Designing a nanobody against a bacterial DUF433 protein

A tyrosine at the end of a helix, flanked in sequence by an aspartate and a glutamate, is the landmark of this site on a bacterial DUF433 domain-containing protein. All the structures and binding effects described here are computed, and none is measured.

Target sequence: MDEQELIERYIDLETDRYPGGRADARLREYGVPVWALIGQLRALDGNVDELARDYELPREAVEAALGYYRCNKEYIDARLLLNSA

Starting nanobody: QVQLQESGGGLVQAGGSLRLTCALSERVSEKSSLGWFRQPPGKEREFVASLLVATGYTHYTDSVKGRFTISRDNAENTLYLQMNSLKTEDTAVYYCAASLRPARGDIERYDYWGQGTQVTVSS

The two are predicted to dock like this:
Amino acid sequence: MDEQELIERYIDLETDRYPGGRADARLREYGVPVWALIGQLRALDGNVDELARDYELPREAVEAALGYYRCNKEYIDARLLLNSA
Amino acid sequence: QVQLQESGGGLVQAGGSLRLTCALSERVSEKSSLGWFRQPPGKEREFVASLLVATGYTHYTDSVKGRFTISRDNAENTLYLQMNSLKTEDTAVYYCAASLRPARGDIERYDYWGQGTQVTVSS
């Protein structure tokens, strides 16, 4: 499945309603922010299968979050830095 | 081996507030999760709230959303549960717990447990 197609299917792209805008984008239906998934993936040393199991998500939803992150890296990284203060 | 000790339980009227504290004997790794569980009278232990150390991401059971807040103080190795708008159905023994890996509400992932503190909500 195309990366953009995954993003559109799994990521709630209507981010204007969130204070952080695109930095606070979430998975549709599951409600998990992309920044939370990316931060946890780093703690798991990049283990995507473990991340999907831990969050009880389909692998494709995790892949969509990764694709969104690649397109919005600066925003997601900044959001994670705010948590680590 | 991390050890956990709860405190702050007691008797409180419905609509009131209570803050539970969990002292941890040492810092946990960034892969860890911290959580609160409870055991109502005659029921099995159930998930209340969790916090993932790496990100600060929190997760709550539906019945406490908007009323309870899990938080952490790294400097004091302390986990908190702020409980507002308490209801009689919140009456339970409350346990803090730690997992050495990411976990949310999956009780089987939590390896270390406190001994519990009683919360009783009167009408």

Residues are numbered sequentially along each chain, without an antibody numbering scheme. At the start, the binder's CDR1 rests K31 on target A43. Its CDR2 residues L52, T55 and Y57 cover a patch that includes target W35, Q40 and the landmark Y55, while CDR3 meets target Q40, D54 and Y55. Each mutant carries one swap and is compared with the reference, the best design so far.

Q: What happens to binding of the target when the binder carries K31W?

A: Binding probably deteriorates. The CDR1 lysine lies against target A43, whereas the tryptophan mutant has no reliable placement on the target. A rigid double ring may fit poorly where a slender, flexible chain sits. The starting design remains the reference.

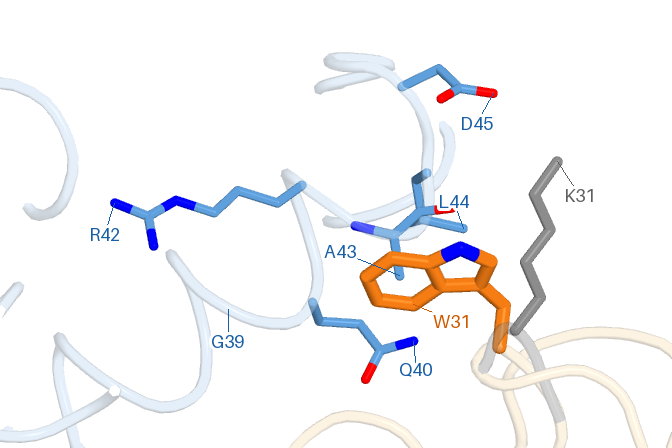
K31W is overlaid on the earlier pose near target Q40, A43 and L44, with the old side chain gray, the new one orange and target residues blue. In every panel, a dashed line is a polar contact in that particular model; the text counts only contacts that most of the models share.

Q: Is Y57R affinity-enhancing, affinity-reducing or affinity-neutral?

A: It is predicted to be affinity-reducing. In CDR2, Y57 nestles against target P33, W35, A36 and Y55, and with arginine the model cannot settle on a complex. This largely nonpolar patch plausibly suits an aromatic ring better than a charged chain. The tyrosine stays.

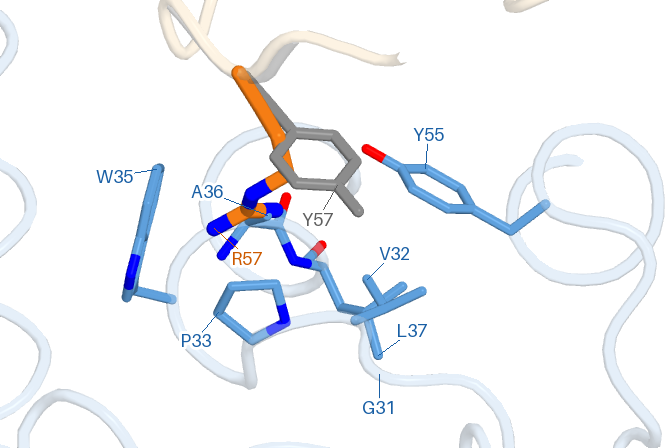
Y57R is overlaid on the earlier pose beside target P33, W35, A36 and Y55.

Q: If we swap in D106N, does the binder hold onto the target any differently?

A: Yes, it is expected to hold on far better. The CDR3 aspartate has no stable contact with the target, but asparagine forms a hydrogen bond to target E56. The swap keeps the shape, removes a negative charge near an acidic surface and adds a hydrogen-bond donor, which probably explains the gain. This mutant becomes the reference.

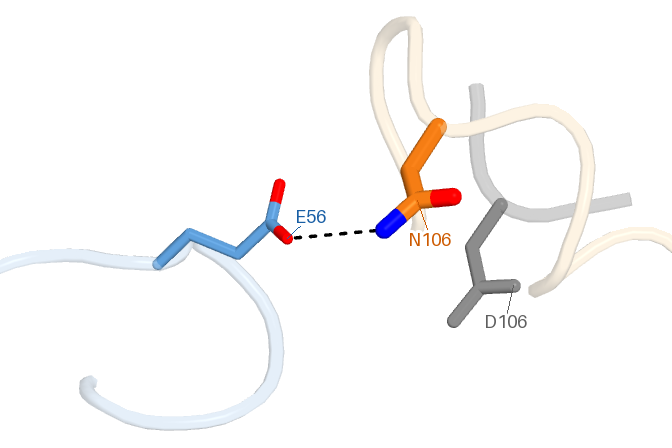
D106N is shown with target E56.

Q: Gain, loss or no change from L100E?

A: A predicted gain. Neither leucine nor glutamate at this CDR3 position touches the target consistently, so the contacts offer no explanation. An indirect effect on the loop's shape is possible. The reference now carries D106N and L100E.

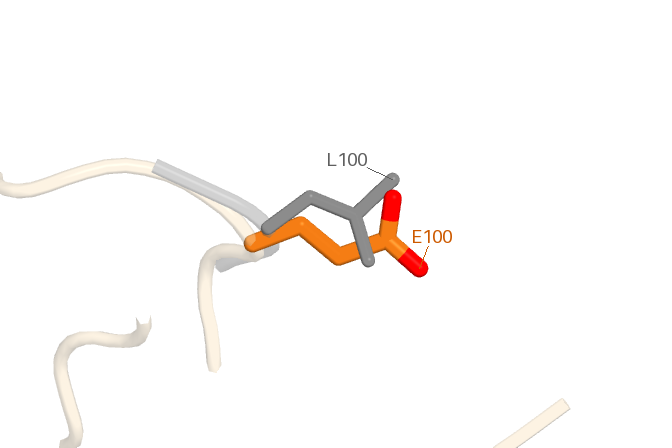
L100E is shown with no target residue close enough to draw.

Q: Does N106V leave binding increased, decreased or unchanged?

A: Greatly decreased, by prediction. Binder N106 both lies against target E56 and hydrogen-bonds to it, while valine only grazes it. Elsewhere, binder Y57, P102 and R109 lose their packing against target V32, Y55 and E56, respectively. Since valine is also uncharged, removing the original aspartate's charge seems insufficient, and the amide itself appears to matter. Asparagine is kept.

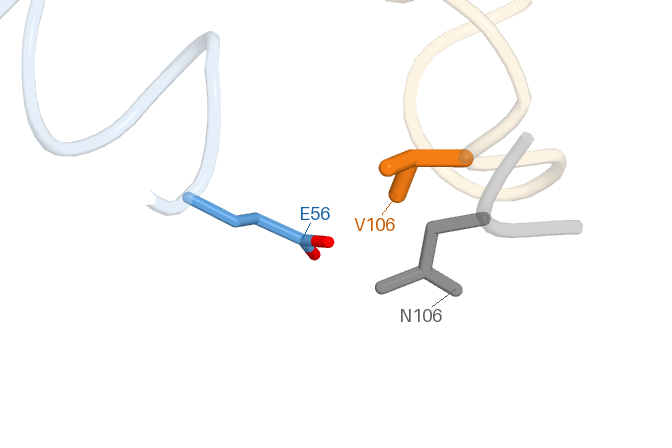
N106V is shown next to target E56.

Q: Does R109N hurt or help the binder?

A: It is computed to hurt badly. In the reference, this CDR3 arginine packs against target D54 and E56, forms salt bridges with both, and hydrogen-bonds to the backbone of target R53. The asparagine mutant yields no trustworthy complex. A short, neutral amide presumably lacks the reach and charge these contacts need, and the swap is dropped.

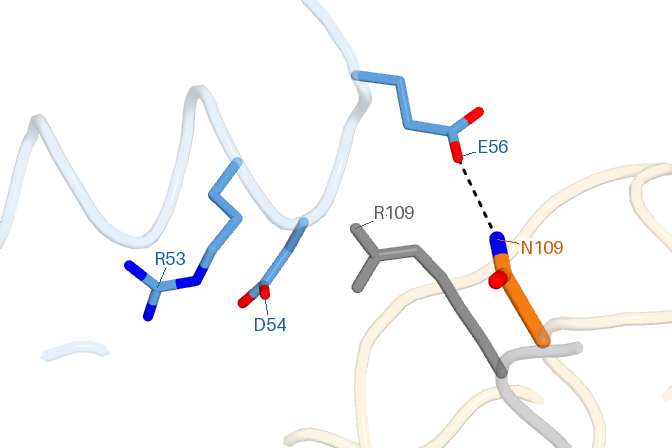
R109N is shown with target R53, D54 and E56.

Q: What happens to binding when the binder carries R101K?

A: It probably deteriorates sharply. R101, also in CDR3, rests on target E50 and makes salt bridges to target E50 and D54. With lysine, the binder's position becomes uncertain. The positive charge is preserved, so the likely difference is arginine's broad guanidinium group, which can span neighbouring carboxylates more readily than lysine's amine. The reference stands.

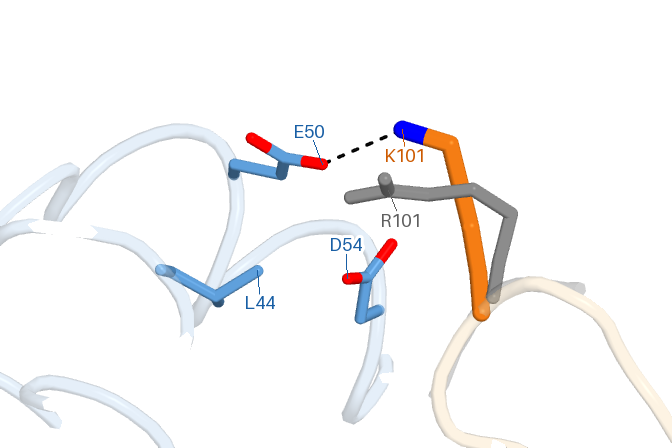
R101K is shown near target L44, E50 and D54.

Q: Does Y57F enhance affinity, reduce it or leave it alone?

A: Predicted affinity falls steeply. Phenylalanine keeps the binder tyrosine's contacts with target P33, W35 and A36 but loses those with target V32 and Y55. Binder T55 newly touches target A36, and binder R109 gains a hydrogen bond to the backbone of target D54, yet these do not compensate. Only the hydroxyl is removed, suggesting that it helps seat the ring across the whole patch. Tyrosine is retained.

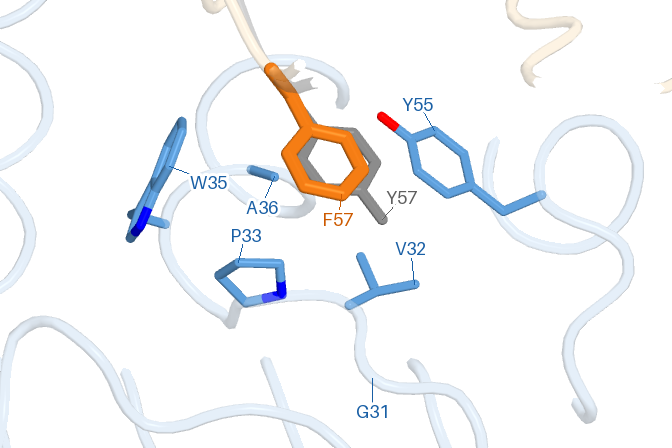
Y57F is shown among target V32, P33, W35, A36 and Y55.

Q: With R101S, does the binder hold on any differently?

A: Yes, it is expected to lose much of its hold. Serine just brushes target D54, and the arginine's salt bridges to target E50 and D54 vanish. Binder Y57, P102 and R109 also lose packing against target V32, Y55 and E56, respectively. The arginine may therefore steady the wider interface as well as pairing charges, and it stays.

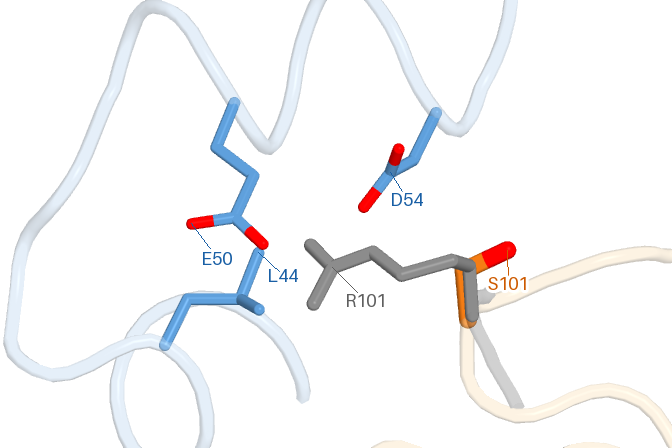
R101S is shown near target L44, E50 and D54.

Q: Gain, loss or no change from R104I?

A: A large predicted loss. The CDR3 arginine lies along target V32 and Y55 and hydrogen-bonds to the backbone of the latter. Isoleucine keeps only the packing against Y55. Binder Y57 also parts from target V32, and binder R101 loses its salt bridges. A long chain with a hydrogen-bonding tip seems to secure the loop in a way that a short, branched hydrocarbon cannot. The swap is discarded.

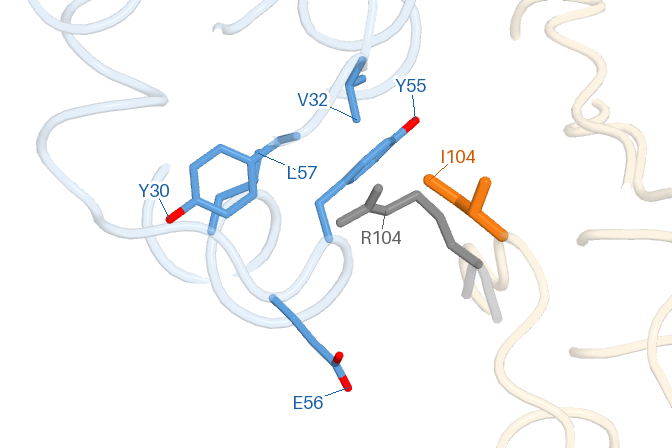
R104I is shown with target Y30, V32, Y55, E56 and L57.

Q: Is binding increased, decreased or unchanged by Y57N?

A: Strongly decreased in the model. The binder adopts a different pose, in which asparagine hydrogen-bonds to target E56 and the tyrosine's contacts with target V32, P33, W35, A36 and Y55 are gone. Taken with the arginine and phenylalanine mutants, this suggests that the patch favors ring and hydroxyl together. The reference is unchanged.

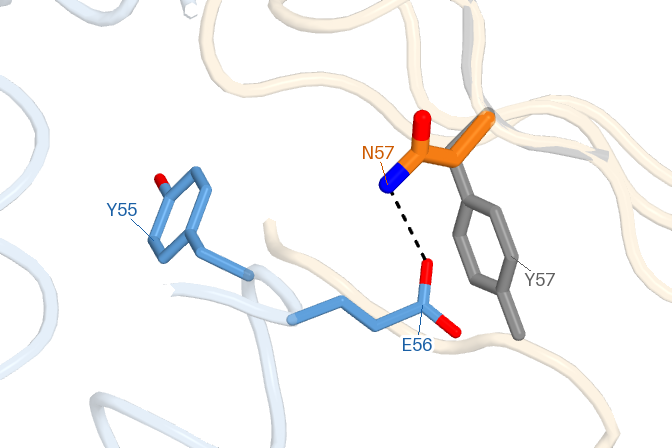
Y57N is shown near target Y55 and E56, with the old binder overlaid on the new pose.

Q: Does K31N help or hurt?

A: It is predicted to hurt a great deal. In the current reference, the CDR1 lysine leans on target L44, and the asparagine mutant finds no convincing pose. Both a bulkier and a shorter residue fare worse here, so lysine's flexible reach or its charge may matter, although it makes no salt bridge. Lysine remains.

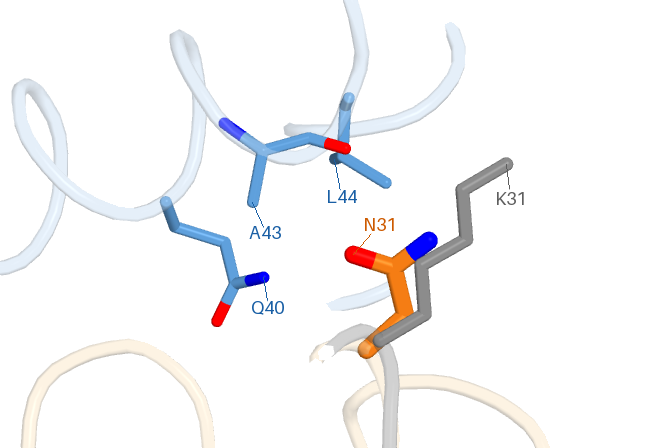
K31N is overlaid on the earlier pose near target Q40, A43 and L44.

Q: What becomes of binding when the binder carries R109M?

A: It probably deteriorates severely. Methionine makes no lasting contact with the target, giving up the arginine's salt bridges to D54 and E56 and its hydrogen bond to the R53 backbone. Binder Y57 also loses touch with target V32. With neither a polar amide nor a long nonpolar chain standing in, the charged tip looks decisive. Arginine is kept.

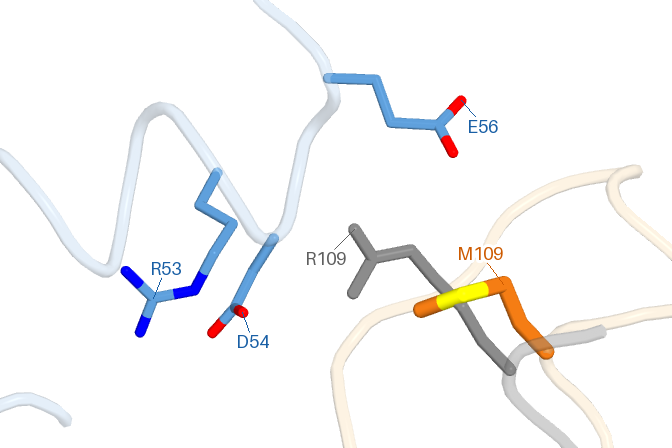
R109M is shown with target R53, D54 and E56.

Q: Is A54G affinity-enhancing, affinity-reducing or neutral?

A: Strongly affinity-reducing, as computed. The CDR2 alanine only skims target Q40 and A43, yet the glycine mutant has no dependable pose. Such light contact hardly explains the result, though glycine may make the loop too flexible. The swap is not carried forward.

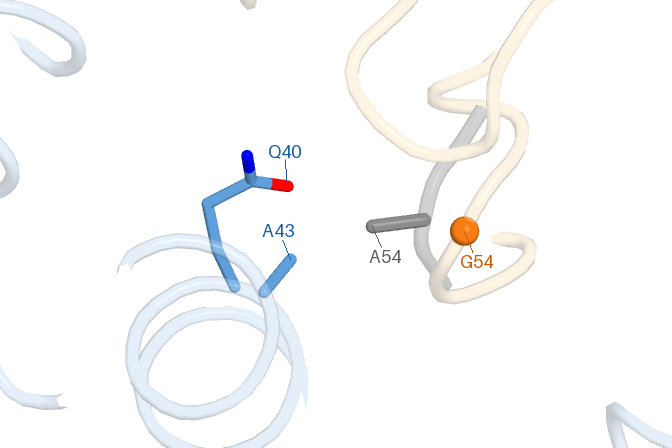
A54G is shown beside target Q40 and A43.

Q: If we swap in R101T, does the binder's hold change?

A: Yes, it is expected to be far weaker. Threonine cannot reproduce the arginine's salt bridges to target E50 and D54, and no clear binding arrangement emerges. Alongside the lysine and serine mutants, this points to a need for arginine's combination of length, charge and shape. The reference holds.

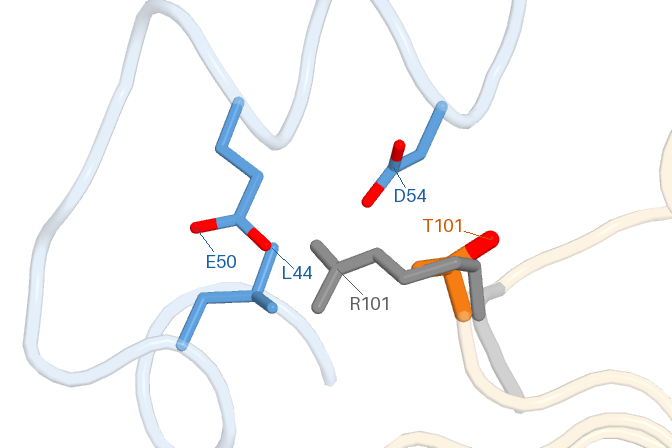
R101T is shown near target L44, E50 and D54.

Q: Gain, loss or no change from L52A?

A: A predicted gain. The CDR2 leucine presses against target Y55, whereas alanine makes only glancing contact with target Q40 and Y55. Binder R101 also comes close to target R53, a like charge that would normally be unfavorable. The contacts do not account for the improvement, though a smaller side chain may let neighbouring loops settle more comfortably. This mutant becomes the reference.

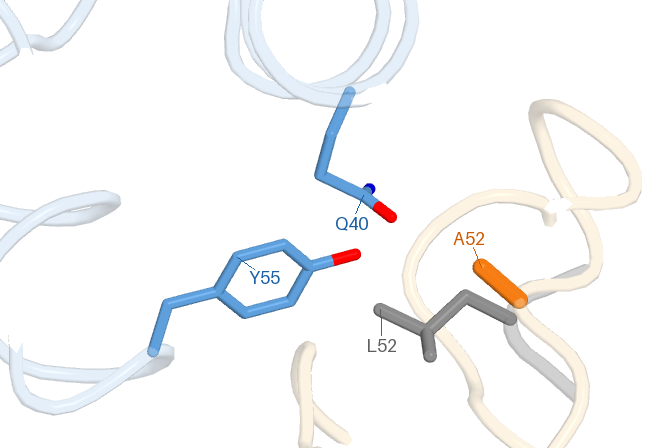
L52A is shown with target Q40 and Y55.

The best design overall combines D106N, L100E and L52A. It is predicted to bind far better than the starting nanobody, and its interface is modelled with confidence.

Final nanobody: QVQLQESGGGLVQAGGSLRLTCALSERVSEKSSLGWFRQPPGKEREFVASLAVATGYTHYTDSVKGRFTISRDNAENTLYLQMNSLKTEDTAVYYCAASERPARGNIERYDYWGQGTQVTVSS

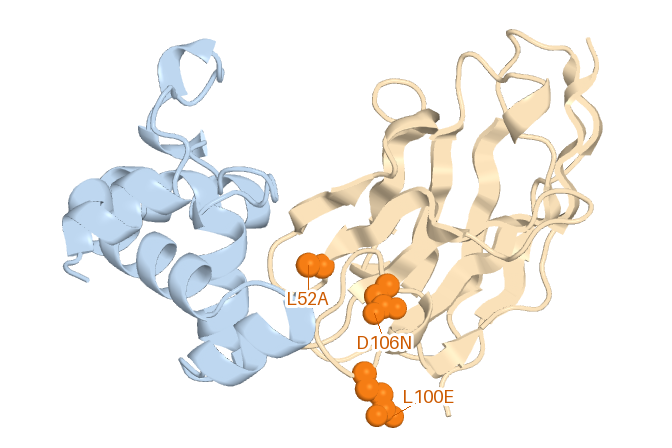
The final complex shows the target in pale blue, the binder in pale orange and the side chains that differ from the start as orange spheres.

For this target, the predictions favor a CDR3 that meets the acidic stretch with arginines and a neutral hydrogen-bond donor. Binder R101 pairs with target E50 and D54, R109 pairs with target D54 and E56, and N106 hydrogen-bonds to target E56. Binder R104 lies along target V32 and Y55 and reaches the latter's backbone.

Outside CDR3, they favor tyrosine at binder position 57 against target V32, P33, W35 and A36, and lysine at 31 against target L44. Alanine at binder positions 52 and 54 and glutamate at 100 are also preferred, for less clear reasons. Binder T55, whose backbone hydrogen-bonds to target N83, and P102, against target Q40, L44, D54 and Y55, belong to the interface but are untested.

The predictions argue against neutralising the interface arginines, placing aspartate or valine at binder position 106, and assuming that a conservative swap such as R101K, Y57F or A54G is harmless.